The target was a response regulator receiver domain-containing protein from Pedobacter, and the binder was a 63-residue minibinder. All structures and binding changes described here were computed; none was measured.

Target sequence: MKKVYLIDDDEVFVFLTKRIIEKSNANVSIQVFTNGQDAIDHLMDIALDKDALPDVILLDLNMPVMDGWEFLEAYQYIEFANKRPDLYIVTSSISPHEIERAKHLKIVNEFIVKPLAKEKFIEIISNL

Starting design: NEELEEKEREFYAYLREMLDYSEDFSLEDYLEFIRIAMDNGYISPEVRDAALEIIRRALRARR

Modelled complex:
């Protein structure tokens, strides 16, 4: 069973994404974090437990408390016992400068503009 | 205001995504989506009513 973290405070998008994942019939579990700080604290707690790590992180950039860029800054310094989770930015809109910034981050697999299509999610899981 | 208009555009983009998978979503899924969008200030009653009509037409075409 693949583990997916969804880090996003947008309840509408979270609802839609959870339903798309459920209807994909993929053997996937999803855990939702509504801010970057809760997500980073959790990842730090489990960083050395390879069986607890998610396979995929879906990260929004626009969040309260700790935004997605602040999350990425903290996330890059976490030392994982095993392979780092695959991380995808999934966000509503972004400037050309933010797109270029994301392209230079080795910890980011891909930048996706919301909504997350079912076929795109299946593609992400198939690459694991 | 601009924030509300942006949320309404996002709502319609999400609705279009659901409609593209129309066989995957039940009437109950759409009604829950509408309720969550209303509760989170994404849409007005006018947009809710417009969206319900879009959904109604889409579900009729599916049967």
């Amino acid at each position: 069973m693949k583990k997916v973290y969804l880090i996003d405070d947008d309840e509408v998008f979270v609802f839609l994404t959870k339903r798309i994942i459920e209807k994909s019939n993929a053997n996937v579990s999803i855990q939702v974090f509504t801010n970057g700080q809760d997500a980073i604290d959790h990842l730090m707690d489990i960083a050395l437990d390879k069986d607890a790590l998610p396979d995929v992180i879906l990260l929004d950039l626009n969040m309260p408390v700790m935004d997605g860029w602040e999350f990425l800054e903290a996330y890059q310094y976490i030392e994982f016992a095993n392979k780092r989770p695959d991380l995808y930015i999934v966000t509503s809109s972004i400037s050309p400068h933010e797109i270029e910034r994301a392209k230079h981050l080795k910890i980011v697999n891909e930048f996706i503009v919301k909504p997350l299509a079912k076929e795109k999610f299946i593609e992400i899981i198939s690459n694991l | 205001n601009e924030e509300l208009e942006e949320k309404e555009r996002e709502f319609y983009a999400y609705l279009r995504e659901m409609l593209d998978y129309s066989e995957d979503f039940s009437l109950e899924d759409y009604l829950e989506f509408i309720r969550i969008a209303m509760d989170n200030g994404y849409i007005s009653p006018e947009v809710r009513d417009a969206a319900l009509e879009i959904i109604r037409r889409a579900l009729r075409a599916r049967r």

Two binder helices lay against the target. On helix 1, Tyr14 rested on target Val12, Phe13, Leu16 and Pro115 and hydrogen-bonded to target Asp10, while binder Met18 touched target Leu16. On helix 2, Phe33 and Ile36 covered target Val12 and Phe15. The connecting loop and acidic residues of helix 2 met target Arg19, Lys23 and Lys118. At another edge, binder Asn40 and Tyr42 hydrogen-bonded to target Glu11 and Asp10, respectively.

## Mutant 1

Tyr14→Leu + Ala37→Met in the binder was expected to lower affinity sharply. Tyr14 had filled a hydrophobic patch of the target, while Ala37 on helix 2 had only grazed target Val12. The mutant could not be placed reliably, so its contacts were unknown. Losing the ring or crowding position 37 might have been responsible. The starting design was kept.

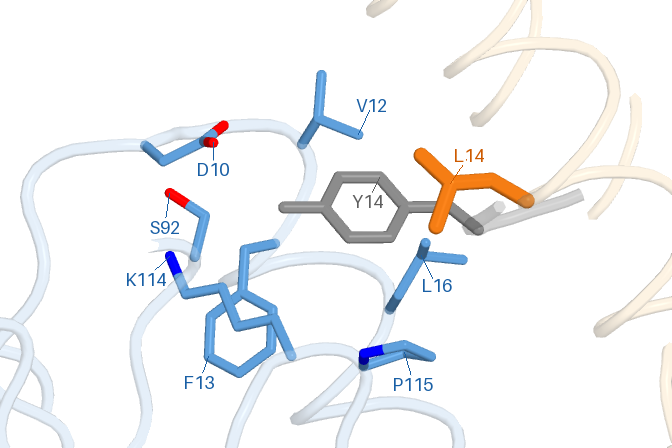
Tyr14→Leu near target Asp10, Val12, Phe13, Leu16 and Pro115, with the old side chain gray, the new one orange and target residues blue. Each close-up shows one of several predicted models, with close polar atoms joined by dashes; the description keeps to bonds found in a majority of the models.

## Mutant 2

Predicted binding after Glu32→Asp was essentially unchanged. The shorter acid on helix 2 still lay against target Phe15 but lost the salt bridge to target Arg19, suggesting that this ion pair contributed little. The substitution was not kept.

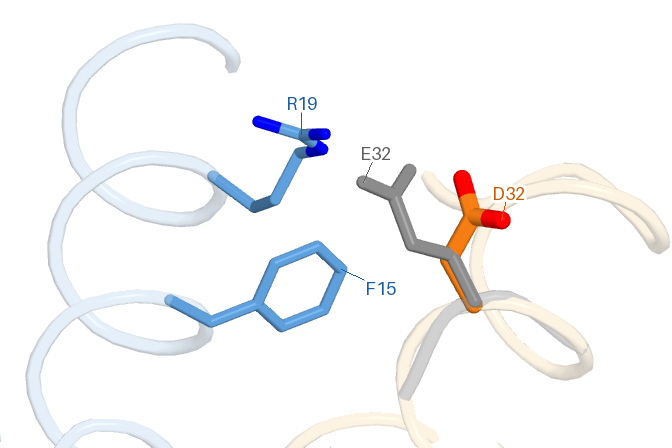
Glu32→Asp with target Phe15 and Arg19.

## Mutant 3

In the modelled complex, Glu32→Asn + Asn40→Asp was a strongly affinity-reducing change and was dropped. No trustworthy pose emerged. Binder Asn40 had hydrogen-bonded to target Glu11, so an acid there might have been repelled. Asn32 also removed the charge that had paired with target Arg19, and the two effects could not be separated.

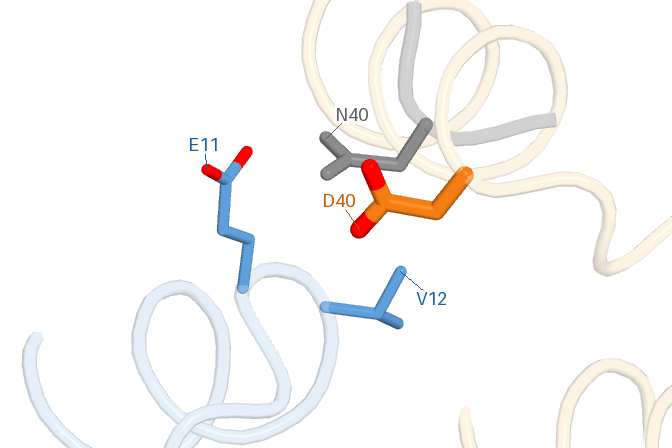
Asn40→Asp with target Glu11 and Val12.

## Mutant 4

The Asp24→Gln + Glu32→Ala mutant was predicted to bind about as well as the best design so far. In the loop, Gln24 gave up the salt bridge to target Lys118 and the backbone hydrogen bond to target Lys23. Ala32 still touched target Phe15, and binder Tyr21 traded target Glu119 for Ile20 and Lys23. Neither acid appeared essential, but the pair was not adopted.

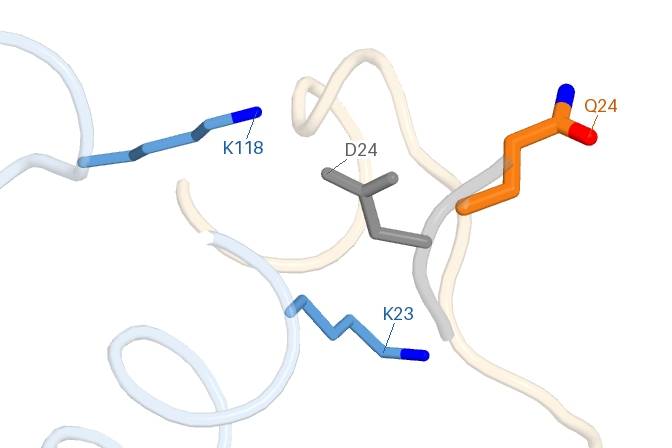
Asp24→Gln with target Lys23 and Lys118.

## Mutant 5

Carrying Glu17→Gln + Phe25→Ser, the binder was computed to bind much like the best design so far, which stayed in place. On helix 1, Gln17 left target Pro115 and Ala117 for Leu16 and Ile20 and hydrogen-bonded to the target's Leu116 backbone. In the loop, Ser25 replaced ring packing against target Arg19 and Lys23 with a hydrogen bond to Arg19. The new contacts may have offset the lost ones.

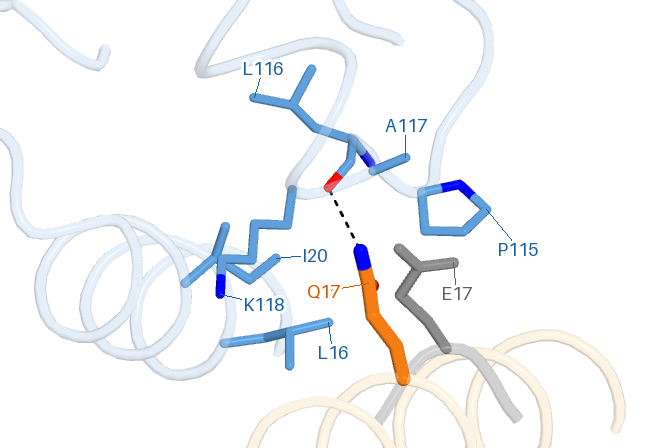
Glu17→Gln with target Leu16, Ile20, Pro115, Leu116 and Ala117.

## Mutant 6

Glu10→Val + Ala37→Gly was expected to lower affinity and was set aside. Binder Glu10, on helix 1, had sat near the like charge of target Asp10 but hydrogen-bonded to target Ser92; valine made no lasting contact. Gly37 skimmed target Val12 as alanine had. The cost could have come from the lost bond or from poorer helices, since both new residues favor helices less.

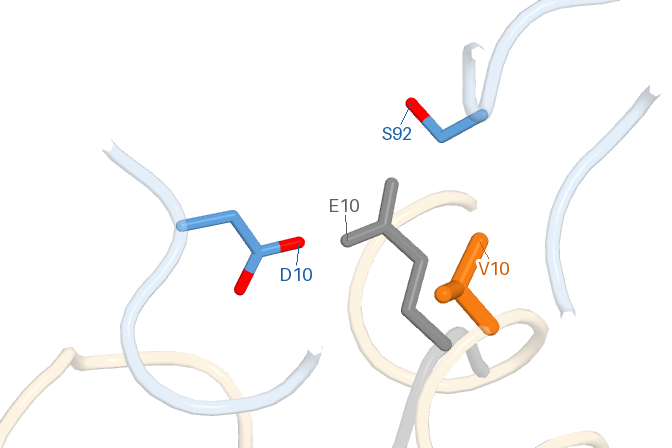
Glu10→Val with target Asp10 and Ser92.

## Mutant 7

Predicted binding after Asp24→Phe + Asn40→Arg was reduced, and the pair was discarded. Phe24 lay against target Lys23 and Lys118 without the former salt bridge, and binder Tyr21 lost its hydrogen bond to the target's Lys118 backbone. Arg40 turned a hydrogen bond with target Glu11 into a salt bridge. That attractive-looking pairing did not rescue the mutant, though neither substitution could be blamed alone.

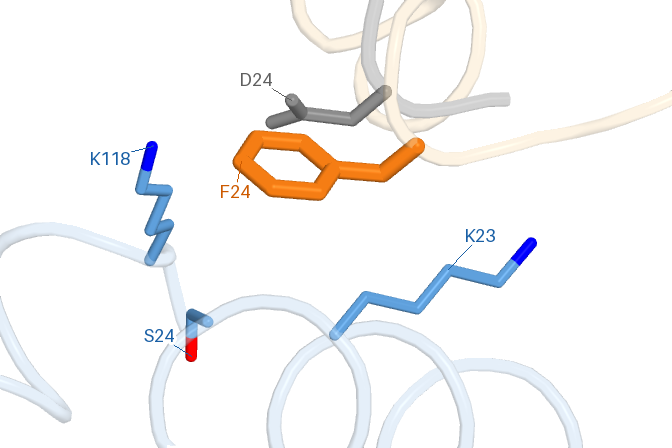
Asp24→Phe with target Lys23, Ser24 and Lys118.

## Mutant 8

In the modelled complex, Tyr42→Glu was an affinity-reducing change and was not retained. This loop tyrosine had donated a hydrogen bond to target Asp10 and covered target Val12. Glutamate did neither and brought a negative charge close to Asp10. The site probably suited a ring bearing a neutral hydrogen-bond donor.

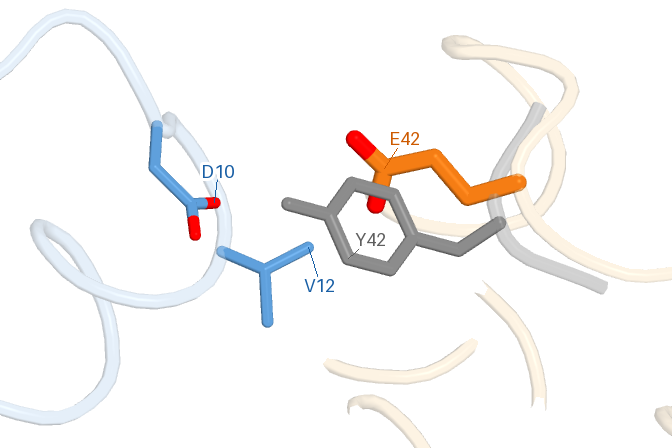
Tyr42→Glu with target Asp10 and Val12.

## Mutant 9

The Tyr14→Phe + Glu17→Asp mutant was predicted to bind less tightly than the best design so far. Phe14 preserved the hydrophobic packing and also touched target Lys114, but lacked the hydroxyl that had bonded to target Asp10. The shorter Asp17 retained target Pro115 and lost Ala117. Either loss might have mattered, and the starting design remained the best.

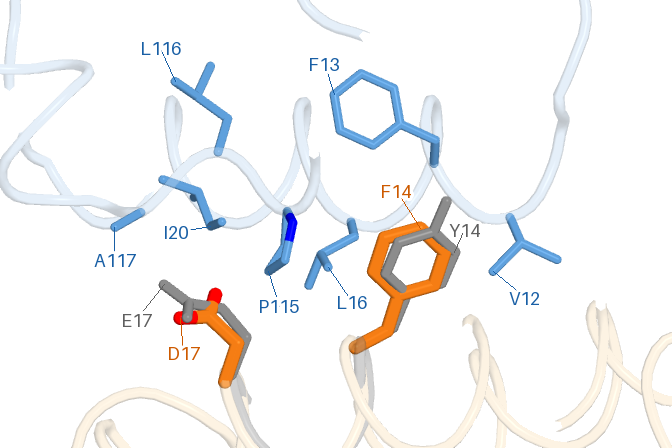
Tyr14→Phe + Glu17→Asp with target Val12, Phe13, Leu16, Pro115 and Ala117.

## Mutant 10

Carrying Ser44→Asn, the binder was computed to bind about as before. Neither side chain at this loop position engaged the target consistently, which fitted the neutral result. Serine was retained.

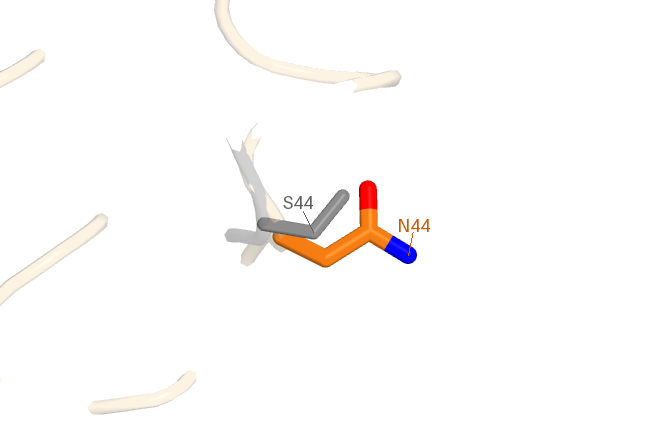
Ser44→Asn, with no target residue close enough to be drawn.

## Mutant 11

Asp20→Arg was expected to raise affinity. The aspartate on helix 1 had made no stable target contact, whereas the longer, positive arginine formed a salt bridge with target Glu119. As the only substitution, it could take the credit, probably for supplying a complementary charge at the interface rim. This mutant became the best design so far.

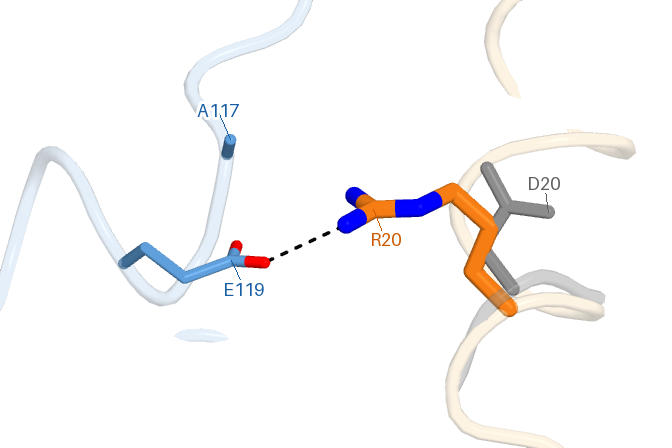
Asp20→Arg with target Ala117 and Glu119.

## Mutant 12

Predicted binding after Glu17→Lys + Tyr42→Arg was greatly reduced, so both were dropped. Lys17 removed a like charge near target Glu119 but lost contact with target Ala117. Arg42 formed a salt bridge with target Asp10 and still touched target Val12. Meanwhile, binder Arg20 lost its bridge to Glu119, perhaps disturbed by the nearby lysine. Charges that looked complementary individually did not work together.

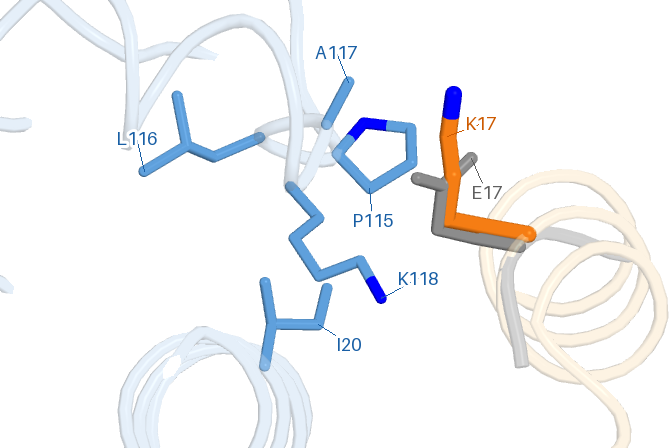
Glu17→Lys with target Ile20, Pro115, Ala117 and Lys118.

## Mutant 13

In the modelled complex, Asp24→Glu was an affinity-neutral change. The longer acid preserved the backbone hydrogen bond to target Lys23 and the salt bridge to target Lys118, so the loop seemed to tolerate either length. Binder Phe25 and Asp29 picked up contacts with Lys23 without evident benefit. Asp24 was kept.

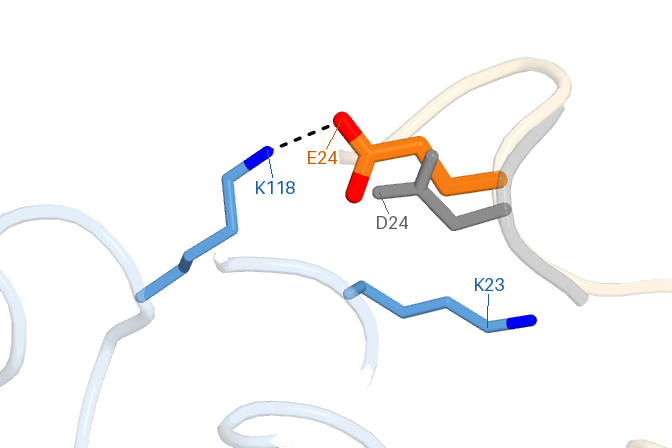
Asp24→Glu with target Lys23 and Lys118.

## Mutant 14

The Met18→Ile mutant was predicted to bind less tightly than the best design so far and was not adopted. Both side chains touched target Leu16, and binder Asp29 even gained a salt bridge to target Lys23, so the contacts did not explain the decline. Flexible, unbranched methionine may simply have fitted better.

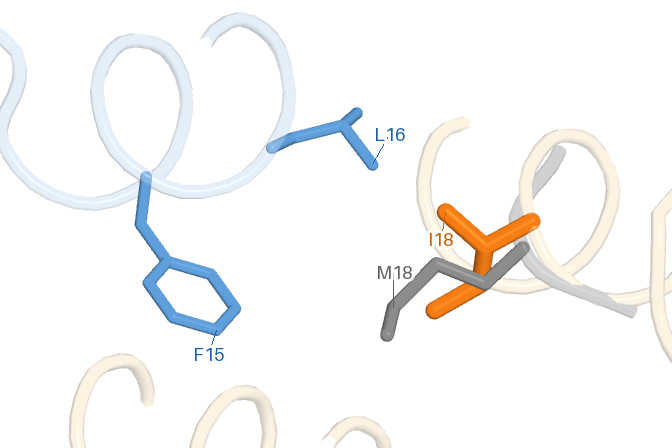
Met18→Ile with target Phe15 and Leu16.

## Mutant 15

Carrying Met18→Trp + Glu32→Gly, the binder was computed to bind worse, and the pair was abandoned. Trp18 spread beyond target Leu16 onto Phe15 and Arg19, while Gly32 all but left target Phe15. Binder Asp29 also lost its salt bridge to Arg19. The bulky ring may have crowded the interface, or glycine may have loosened helix 2.

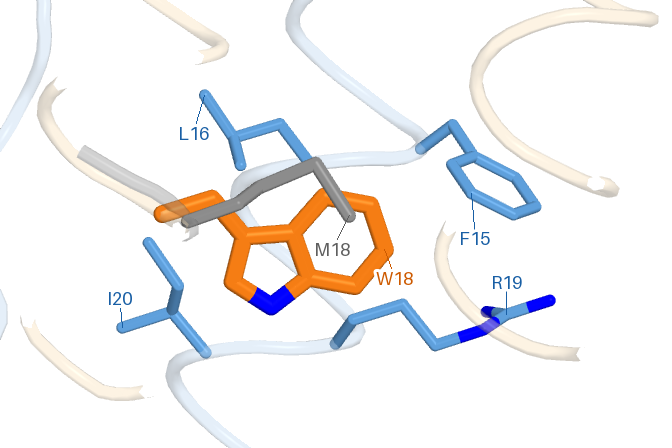
Met18→Trp with target Phe15, Leu16, Arg19 and Ile20.

## Mutant 16

Asp29→Glu + Arg63→Gln was expected to raise affinity, and both joined Arg20 in the best design so far. On helix 2, Asp29 had paired with target Arg19; the longer Glu29 paired with target Lys23. Binder Phe25 gained packing against Lys23, and binder Asn40 against target Val12. The terminal position 63 had no lasting target contact in either form, making Glu29 the likelier contributor, although it was not tested alone.

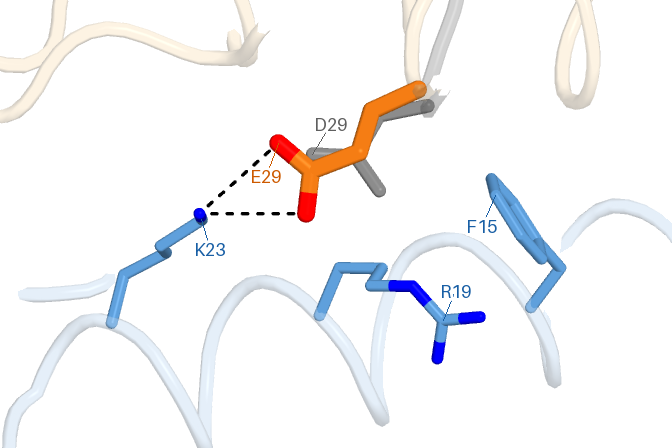
Asp29→Glu with target Phe15, Arg19 and Lys23.

## Mutant 17

Predicted binding after Tyr14→Glu + Glu23→His was greatly reduced, and neither was carried forward. Glu14 still touched target Phe13 and Leu16, but lost Val12, Lys114 and Pro115 and sat near the like charge of target Asp10. Binder position 23, in the loop, stayed clear of the target either way. Exchanging a ring for an acid in a hydrophobic patch was the probable cause.

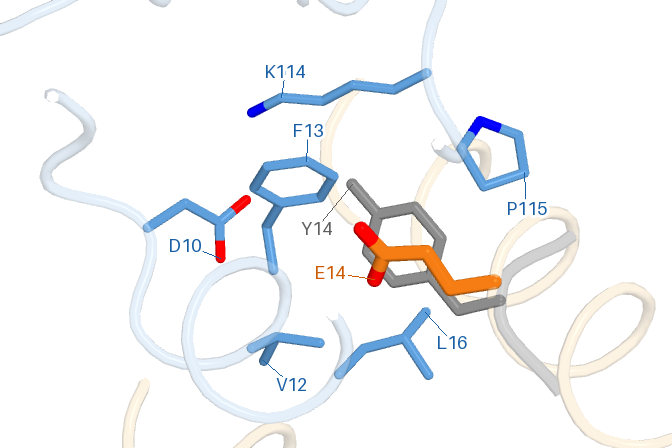
Tyr14→Glu with target Asp10, Val12, Phe13, Leu16, Lys114 and Pro115.

## Mutant 18

In the modelled complex, Tyr21→His + Asp39→Arg was an affinity-enhancing change, and both were kept. In the loop, His21 stayed against target Lys118 and hydrogen-bonded to target Glu119, while binder Glu17 took over tyrosine's bond to the Lys118 backbone. On helix 2, Arg39 formed a salt bridge with target Glu11, which aspartate had not engaged. Both suited the target's acidic edges, but their shares of the gain were unresolved.

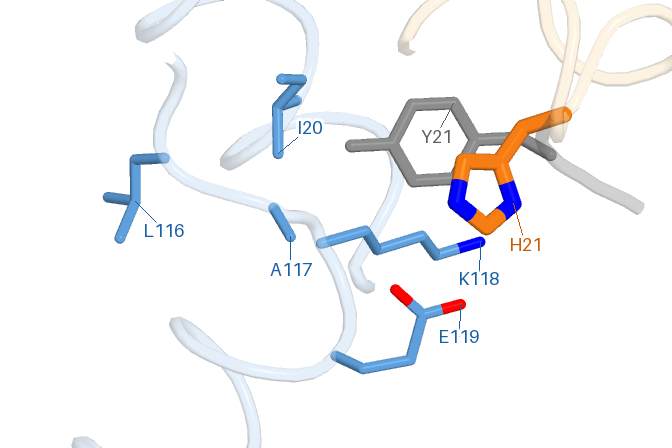
Tyr21→His with target Ile20, Ala117, Lys118 and Glu119.

## The final design

The best design overall carried Asp20→Arg + Tyr21→His + Asp29→Glu + Asp39→Arg + Arg63→Gln. It was predicted to bind far better than the starting design, with a confidently modelled interface.

Final sequence: NEELEEKEREFYAYLREMLRHSEDFSLEEYLEFIRIAMRNGYISPEVRDAALEIIRRALRARQ

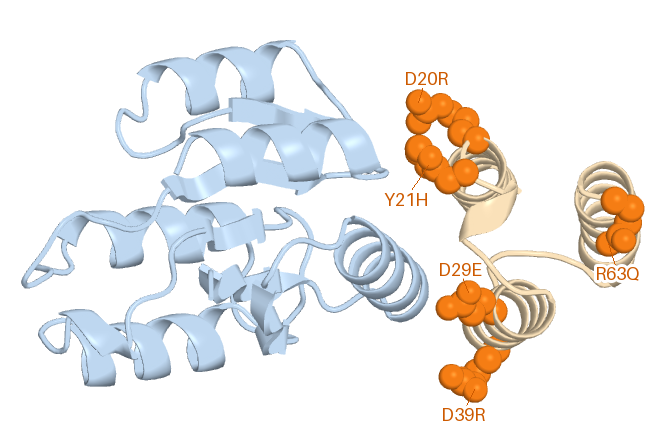
The final complex, with the target pale blue, the binder pale orange and side chains that differ from the start as orange spheres.

## What this target wants

The predictions favored keeping a hydrophobic center over target Val12, Phe13, Phe15, Leu16 and Pro115. Binder Tyr14 and Met18 supplied it from helix 1, and Phe33 and Ile36, which were never varied, from helix 2. Every mutant replacing Tyr14 fared worse, though each carried a second substitution. Methionine was preferred to isoleucine at position 18, and tyrosine at position 42 suited the place where target Val12 met Asp10.

Around that center, the predictions favored long, complementary side chains on the binder: Arg20 toward target Glu119 and, with less certain individual credit, Arg39 toward target Glu11 and Glu29 toward target Lys23. Binder His21 and Asn40 provided hydrogen bonds to the same target acids. Binder positions 24, 32 and 44 tolerated modest changes.

The predictions argued against an acid at binder position 42 and, from paired substitutions only, against acids at 14 or 40 and glycine in helix 2. They also cautioned against trading existing contacts for salt bridges: the favored arginines went into positions that had not been engaging the target, whereas mutants with arginine replacing Asn40 or Tyr42 were predicted to bind worse.